Client: The target is a carrier domain-containing protein from Planctomycetia: MRTTDELLEALGNVVRQTFPDRDFPDSVDLDTRAFGDLGLASIDLVVLAERLDAHFGRRLPFGVFLKGLRDRGAEDLSLGDLVAFLQQHAG

The starting binder is a nanobody: EVQLVESGGGLVQAGGSLRLSCAASGSVSSNNTMGWYRQAPGKQRVVVASITSGGSTTYSNSVKGRFTISRDNAKNTVYLQMNSLKPEDTAVYYCWLVQGKLELYWGQGTQVTVSS

This is the structural model for those sequences.
């Protein structure tokens, strides 16, 4: 069973493992922003998407996820957005 | 929306060379980053190389010195020159494009097979 807290911790670990030379906050929450809080650039999302697929052992529809955010006028994504996406597609 | 179409894949013997192309069409910004990743059978996707509109490049360690990424900004096309190919380079190669903060696109892939 994957809870929100478990997915959030997994996400934090994947991010740190993907970008080991970067400084990230000691703790993260559902409101933590990928660009604004973690300082990721758009190209880092290509690498992160690959690592999430590897972590969950399946191809996740990350492009559809991002399009949904763009259609709503979003300029960033939160870890909460990612957790919801993972609950829907990685379970 | 942006559409990406890869080409140039095929079968080649180890030690050989191959050049991949990826053309971007649609709403392509003048300021973007394009690149390649690959996925071998039963393996996860691995980012291979990237190039910015300004010409700055990155390479994974597994391809440094063997692969060269380049682009033609007038055609919105990125190229991957693959030299000294090895059987472990066998994969589907996907091109990608990033523009804006949340504009990330992937192509449909082109197969590269390197026989020993």
């Amino acid at each position: 069973m994957r809870t929100t807290d478990e997915l959030l911790e997994a996400l934090g670990n994947v991010v740190r493992q993907t970008f080991p030379d970067r400084d990230f906050p000691d703790s993260v929450d559902l409101d933590t922003r990928a660009f604004g809080d973690l300082g990721l650039a758009s190209i880092d999302l290509v690498v992160l998407a690959e690592r999430l697929d590897a972590h969950f052992g399946r191809r996740l529809p990350f492009g559809v996820f991002l399009k949904g955010l763009r259609d709503r006028g979003a300029e960033d994504l939160s870890l909460g957005d990612l957790v919801a996406f993972l609950q829907q597609h990685a379970g | 929306e942006v559409q990406l179409v890869e080409s140039g894949g095929g079968l080649v013997q180890a030690g050989g060379s191959l050049r991949l192309s990826c053309a971007a069409s649609g709403s392509v910004s003048s300021n973007n980053t394009m690149g390649w990743y690959r996925q071998a059978p039963g393996k996860q996707r691995v980012v291979v190389a990237s190039i910015t509109s300004g010409g700055s490049t990155t390479y994974s360690n597994s391809v440094k010195g063997r692969f060269t990424i380049s682009r033609d900004n007038a055609k919105n096309t990125v190229y991957l020159q693959m030299n000294s190919l090895k059987p472990e380079d066998t994969a589907v190669y996907y091109c990608w494009l990033v523009q804006g903060k949340l504009e990330l696109y992937w192509g449909q892939g082109t197969q590269v097979t390197v026989s020993s």

Where do they meet?

Consultant: Mostly on the target's helices, where F35, I43, L45, V46, L66 and L69 offer hydrophobic surface beside S42, E50 and R70, and on its loop from A74 to L77. The binder's CDR3 supplies most contacts. Numbering is sequential along each chain, not an antibody scheme. All structures and effects come from comparing computed interfaces, not from measurement.

Client: With the starting design as the reference, what about G100->F? This CDR3 glycine grazes the target's S42.

Consultant: It is predicted to bind more weakly, with no reliable docking. The loop may need glycine's flexibility or lack room for a ring.

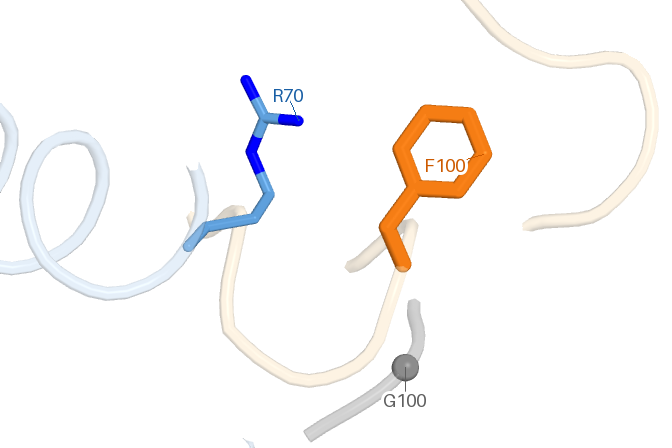
G100->F near the target's R70, with the old side chain gray, the new one orange and target residues blue. These views use one predicted model apiece and draw its polar contacts as dashes; the description keeps to bonds found in a majority of the models.

Client: And Y105->D, where the CDR3 tyrosine only brushes the target's R70?

Consultant: It scores level with the reference, which stays. Despite the arginine's opposite charge, the aspartate finds no lasting contact, so this position seems peripheral.

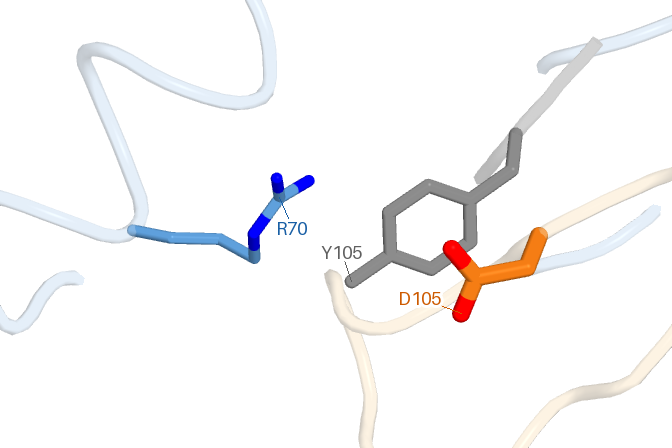
Y105->D with the target's R70.

Client: K101 in CDR3 lies against the target's F35, and its backbone hydrogen-bonds to the target's S42. What does K101->W do?

Consultant: Predicted binding is worse, and the complex is uncertain. Tryptophan may be too bulky beside the target's F35.

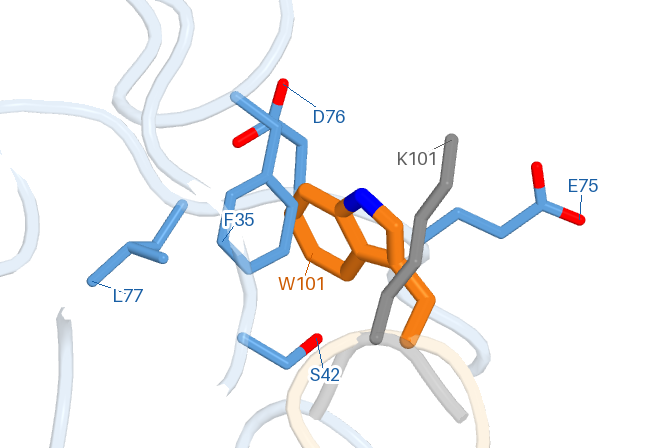
K101->W laid onto the earlier pose, with the target's F35, S42 and E75.

Client: What about L102->R/Y105->H? The CDR3 leucine touches the target's F35, R70, A74 and E75, with a backbone hydrogen bond to R70, which the tyrosine skims.

Consultant: The variant scores below the reference and has no dependable placement. I suspect the new arginine, which brings positive charge to a partly hydrophobic patch beside the target's R70, but the swaps are not separated.

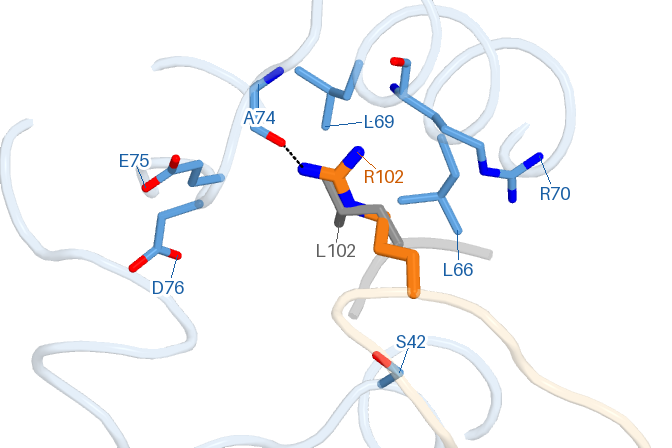
L102->R with the target's L69, R70, A74 and E75.

Client: And L102->F/E103->D? That changes the same leucine and the neighboring glutamate, which rests against the target's R70.

Consultant: This pair is predicted to bind more tightly and becomes the reference. F102 contacts the target's F35, L45, L69, R70, A74, D76 and L77, though the backbone hydrogen bond is gone. D103 forms a salt bridge with the target's R70. A better-filled hydrophobic pocket and a better-placed charge could both contribute.

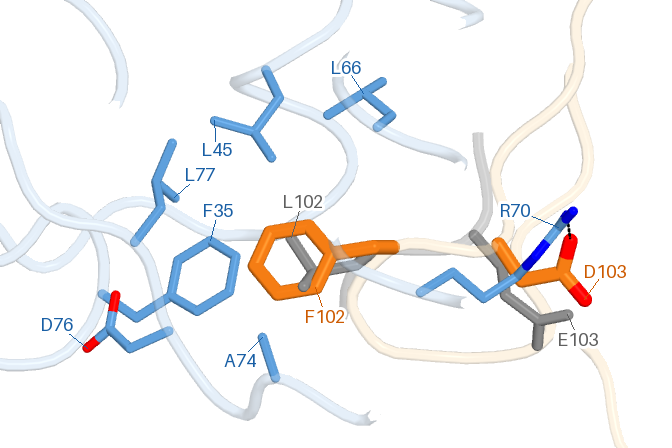
L102->F/E103->D with the target's F35, L45, R70 and L77.

Client: What happens with F102->D/D103->E, replacing both that pocket ring and that salt-bridging aspartate?

Consultant: Predicted binding is far weaker, and no convincing complex emerges. Burying a carboxylate among hydrophobic side chains is costly, making D102 the likelier cause.

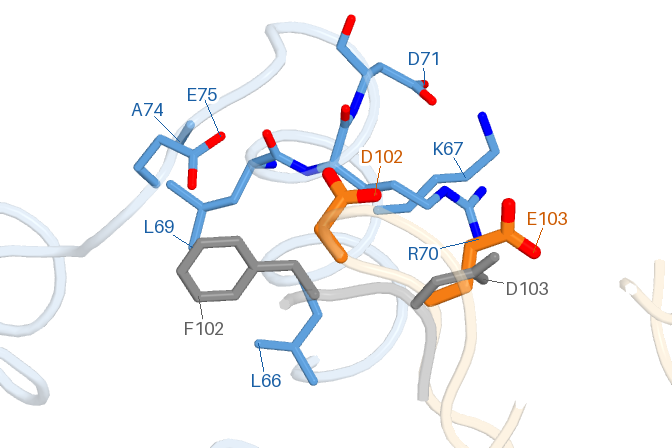
F102->D/D103->E laid onto the earlier pose, with the target's L66, L69 and R70.

Client: How about K101->H/L104->F? The lysine meets the target's F35 and S42, and in the reference this CDR3 leucine touches only S42.

Consultant: It scores far above the reference and takes its place. H101 keeps the lysine's contacts and adds the target's E75. F104 spreads over the target's S42, I43 and V46, although some framework contacts are lost. The ring probably covers hydrophobic helix surface that leucine misses, but this pair alone cannot apportion the gain.

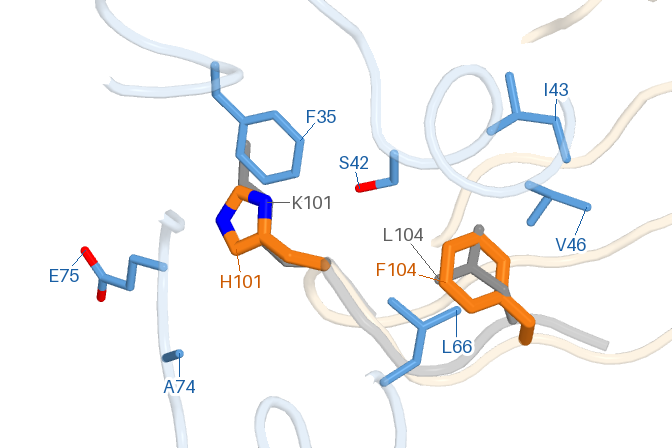
K101->H/L104->F with the target's F35, S42, I43, V46 and E75.

Client: V98 in CDR3 now sits against the target's S42. And V98->Y?

Consultant: That is predicted to bind much worse, with its position on the target unresolved. Tyrosine probably crowds a space that accommodates valine.

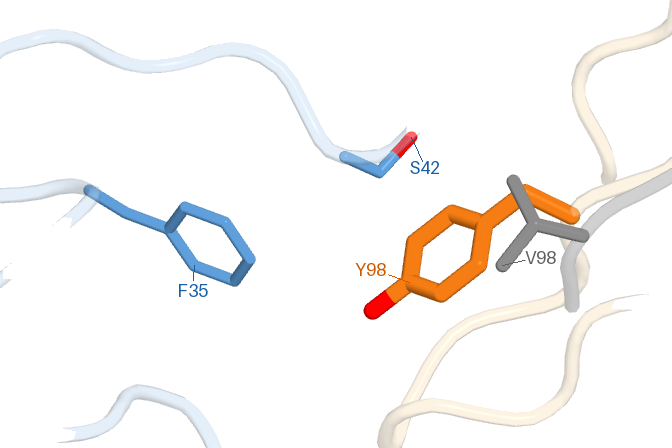
V98->Y with the target's F35 and S42.

Client: What about F102->M, in the pocket lined by the target's F35, L45, L69 and L77?

Consultant: The variant falls far below the reference and lacks a trustworthy docking. Hydrophobicity alone seems insufficient: a flexible chain may not fill the pocket as a flat ring does.

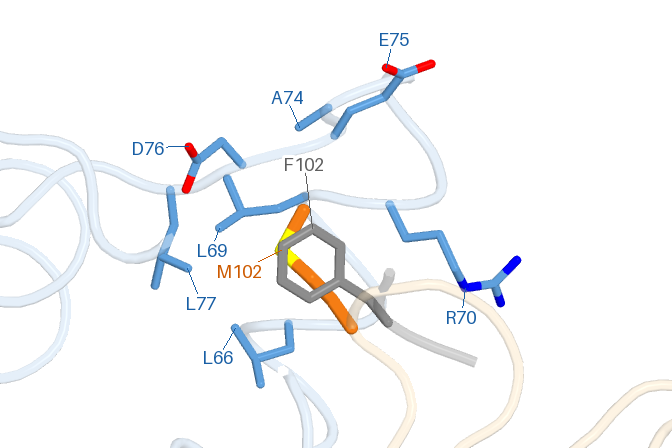
F102->M with the target's L69, R70, A74 and L77.

Client: And H101->P/F102->L? The histidine touches the target's F35, S42 and E75, beside the ring in the pocket.

Consultant: Much weaker binding is predicted. P101 preserves the histidine's contacts. L102 regains the backbone hydrogen bond to the target's R70 but misses its L45 and L77. Poorer pocket filling is plausible, though proline may also strain the loop.

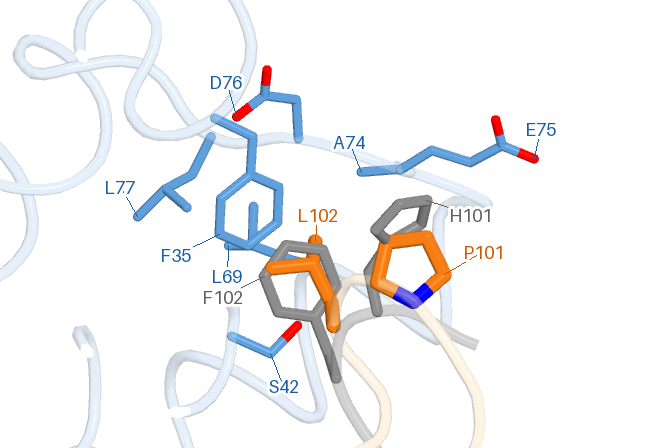
H101->P/F102->L with the target's F35, S42, L69 and L77.

Client: What does W96->L/D103->E do? The CDR3 tryptophan leans on the target's I43, and the aspartate pairs with its R70.

Consultant: It scores far below the reference. L96 touches the target's I43 and V46, but E103 meets R70 without a salt bridge. The binder's R45 also loses its salt bridge to the target's E50. Those lost charge pairs may matter, as may the smaller side chain at 96.

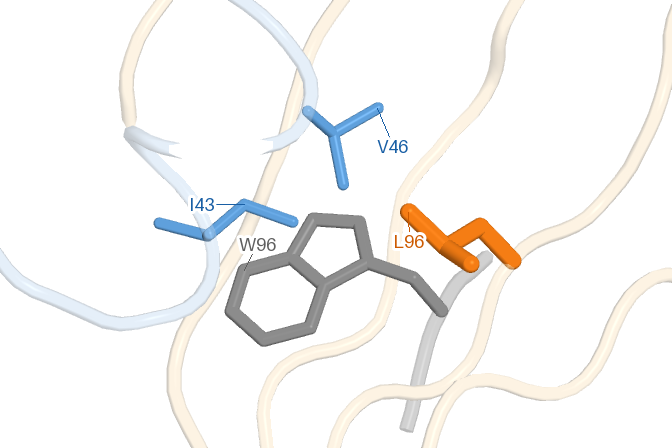
W96->L with the target's I43 and V46.

Client: T58 in CDR2 has no stable contact with the target. What about T58->D?

Consultant: It is predicted to bind better, and is carried forward as the reference. D58 has no stable contact either, so the contacts do not explain the gain.

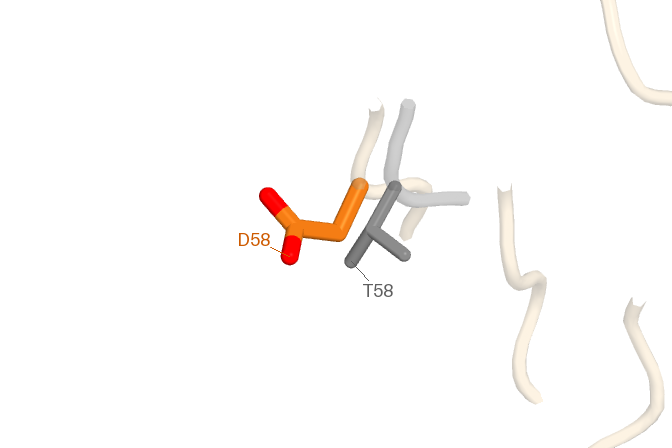
T58->D, with no target residue close enough to be drawn.

Client: And F104->L, where the ring covers the target's S42, I43 and V46?

Consultant: Predicted binding becomes far weaker. Leucine retains only the target's S42, and the binder's W106 and N61 lose contact with the target's I43 and D21, respectively. This single swap shows that F104 matters in its own right, probably by covering that hydrophobic surface.

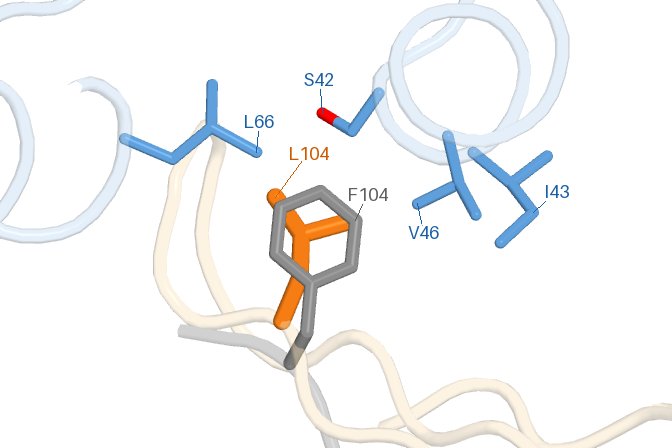
F104->L with the target's S42, I43 and V46.

Client: How about D103->T/F104->Y, changing the partner of the target's R70 and the ring over its I43 and V46?

Consultant: The pair scores far lower, with no well-defined complex. Threonine cannot form a salt bridge, and tyrosine adds a hydroxyl near hydrophobic surface. Either could be responsible.

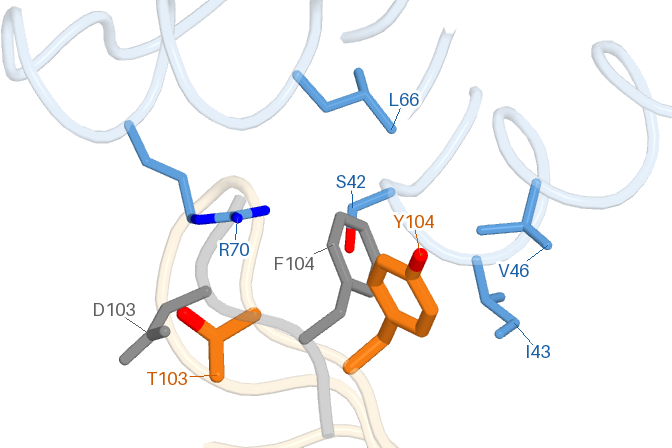
D103->T/F104->Y with the target's I43, V46 and R70.

Client: What about F102->R, in the pocket between the target's F35 and R70?

Consultant: It is predicted to bind much more weakly, and its placement is unreliable. The pocket probably disfavors buried charge, particularly a positive one next to the target's arginine.

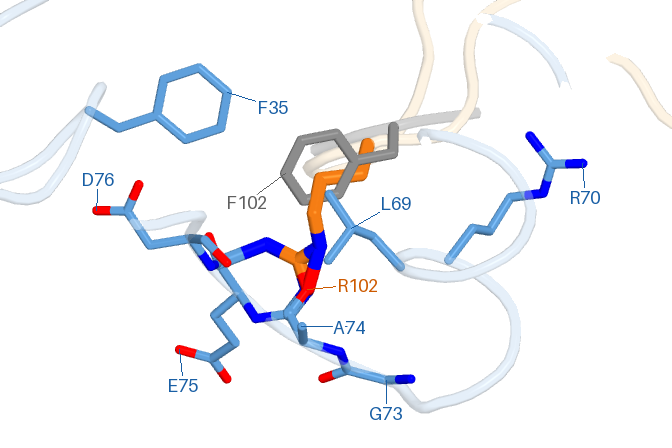
F102->R with the target's F35, L69 and R70.

Client: And H101->Y/F102->M? Both old residues touch the target's F35, the histidine also reaching E75 and the phenylalanine filling the pocket.

Consultant: This scores far below the reference, without a credible docking. Methionine at 102 already does badly alone, so little can be inferred about tyrosine at 101.

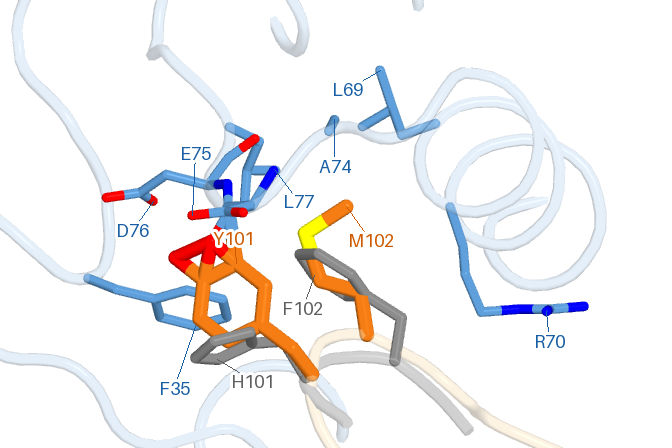
H101->Y/F102->M with the target's F35, L69 and E75.

Client: What does D103->H/F104->W do to the salt bridge with the target's R70 and the ring contacts at its S42, I43 and V46?

Consultant: The variant is predicted to bind far worse. W104 keeps those contacts, adds the target's L45 and L66, and hydrogen-bonds to the backbone of its S42. H103 still touches the target's R70 but forms no salt bridge, and the binder's V98 leaves S42. The lost charge pair or crowding by tryptophan may outweigh the added contacts.

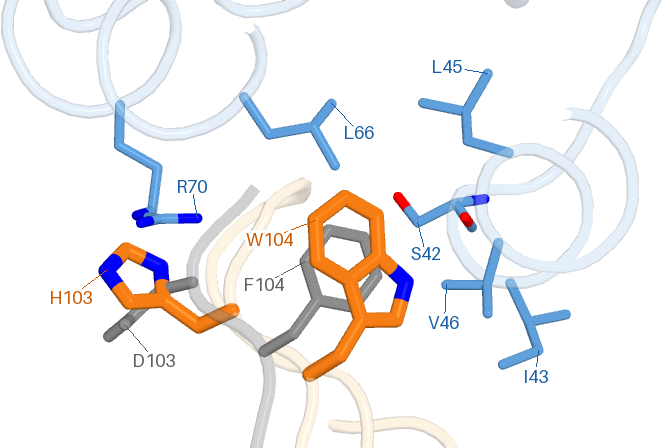
D103->H/F104->W with the target's S42, L45, L66 and R70.

Client: And N32->P/F102->L? The CDR1 asparagine has no persistent target contact, while the phenylalanine occupies the pocket by the target's F35.

Consultant: Far weaker binding is predicted, and the docking is uncertain. Leucine may again underfill the pocket, though proline could also distort CDR1.

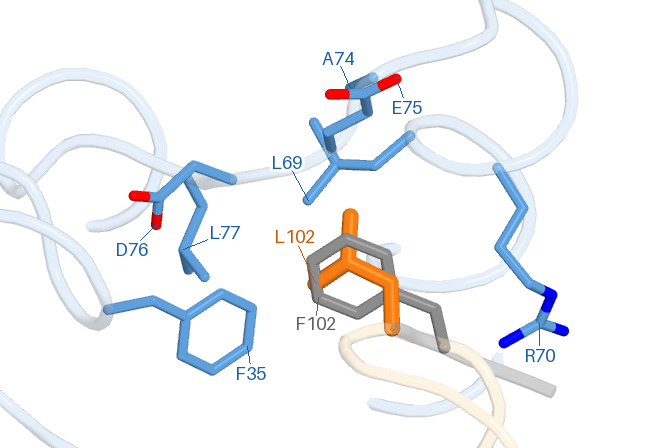
F102->L with the target's F35, L69 and L77.

Client: How about W96->M/F102->Y, at the tryptophan against the target's I43 and that same pocket ring?

Consultant: It scores far below the reference. M96 keeps the target's I43, but the binder's V47 and W106 lose it. Y102 stays in the pocket and hydrogen-bonds to the backbone of the target's D76. Looser packing around I43 or the cost of burying a hydroxyl could explain the drop.

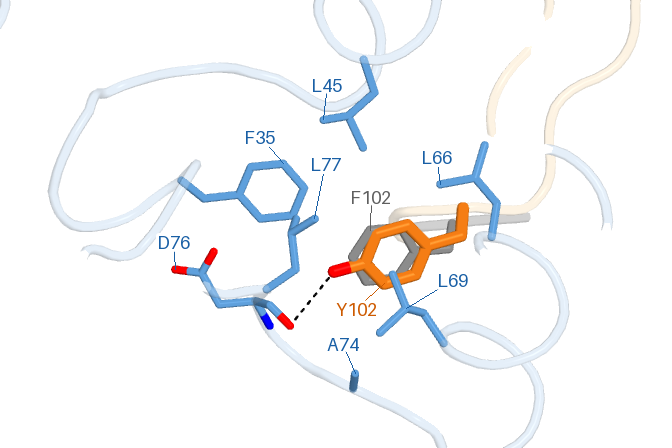
F102->Y with the target's F35, L45, D76 and L77.

Client: Which design is best overall?

Consultant: The one carrying T58->D/K101->H/L102->F/E103->D/L104->F. It is predicted to bind far more tightly than the starting design, with a confidently modelled interface: EVQLVESGGGLVQAGGSLRLSCAASGSVSSNNTMGWYRQAPGKQRVVVASITSGGSTDYSNSVKGRFTISRDNAKNTVYLQMNSLKPEDTAVYYCWLVQGHFDFYWGQGTQVTVSS

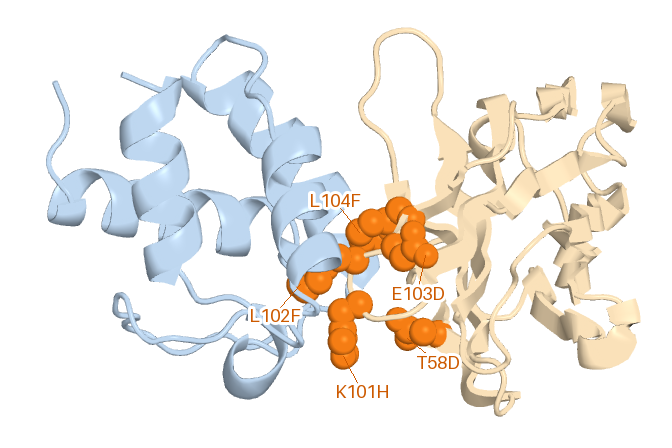
The whole final complex, with the target pale blue, the binder pale orange and side chains that differ from the start as orange spheres.

Client: So what does this target want from a binder?

Consultant: The predictions favor two phenylalanines in CDR3: F102 in the pocket of the target's F35, L45, L69 and L77, and F104 across its I43 and V46. Single swaps support both. They also favor a short acidic residue at 103 facing the target's R70, histidine at 101 by its F35 and E75, and tryptophan at 96 against its I43, though these choices are only assessed in pairs. The binder's D58 helps for unclear reasons.

In the framework, the binder's V47 and W106 add cover over the target's I43, while Q44 and R45 engage its E50, the arginine through a salt bridge. The predictions argue against charged or flexible side chains at 102, leucine at 104, tryptophan at 101, and large rings at 98 or 100.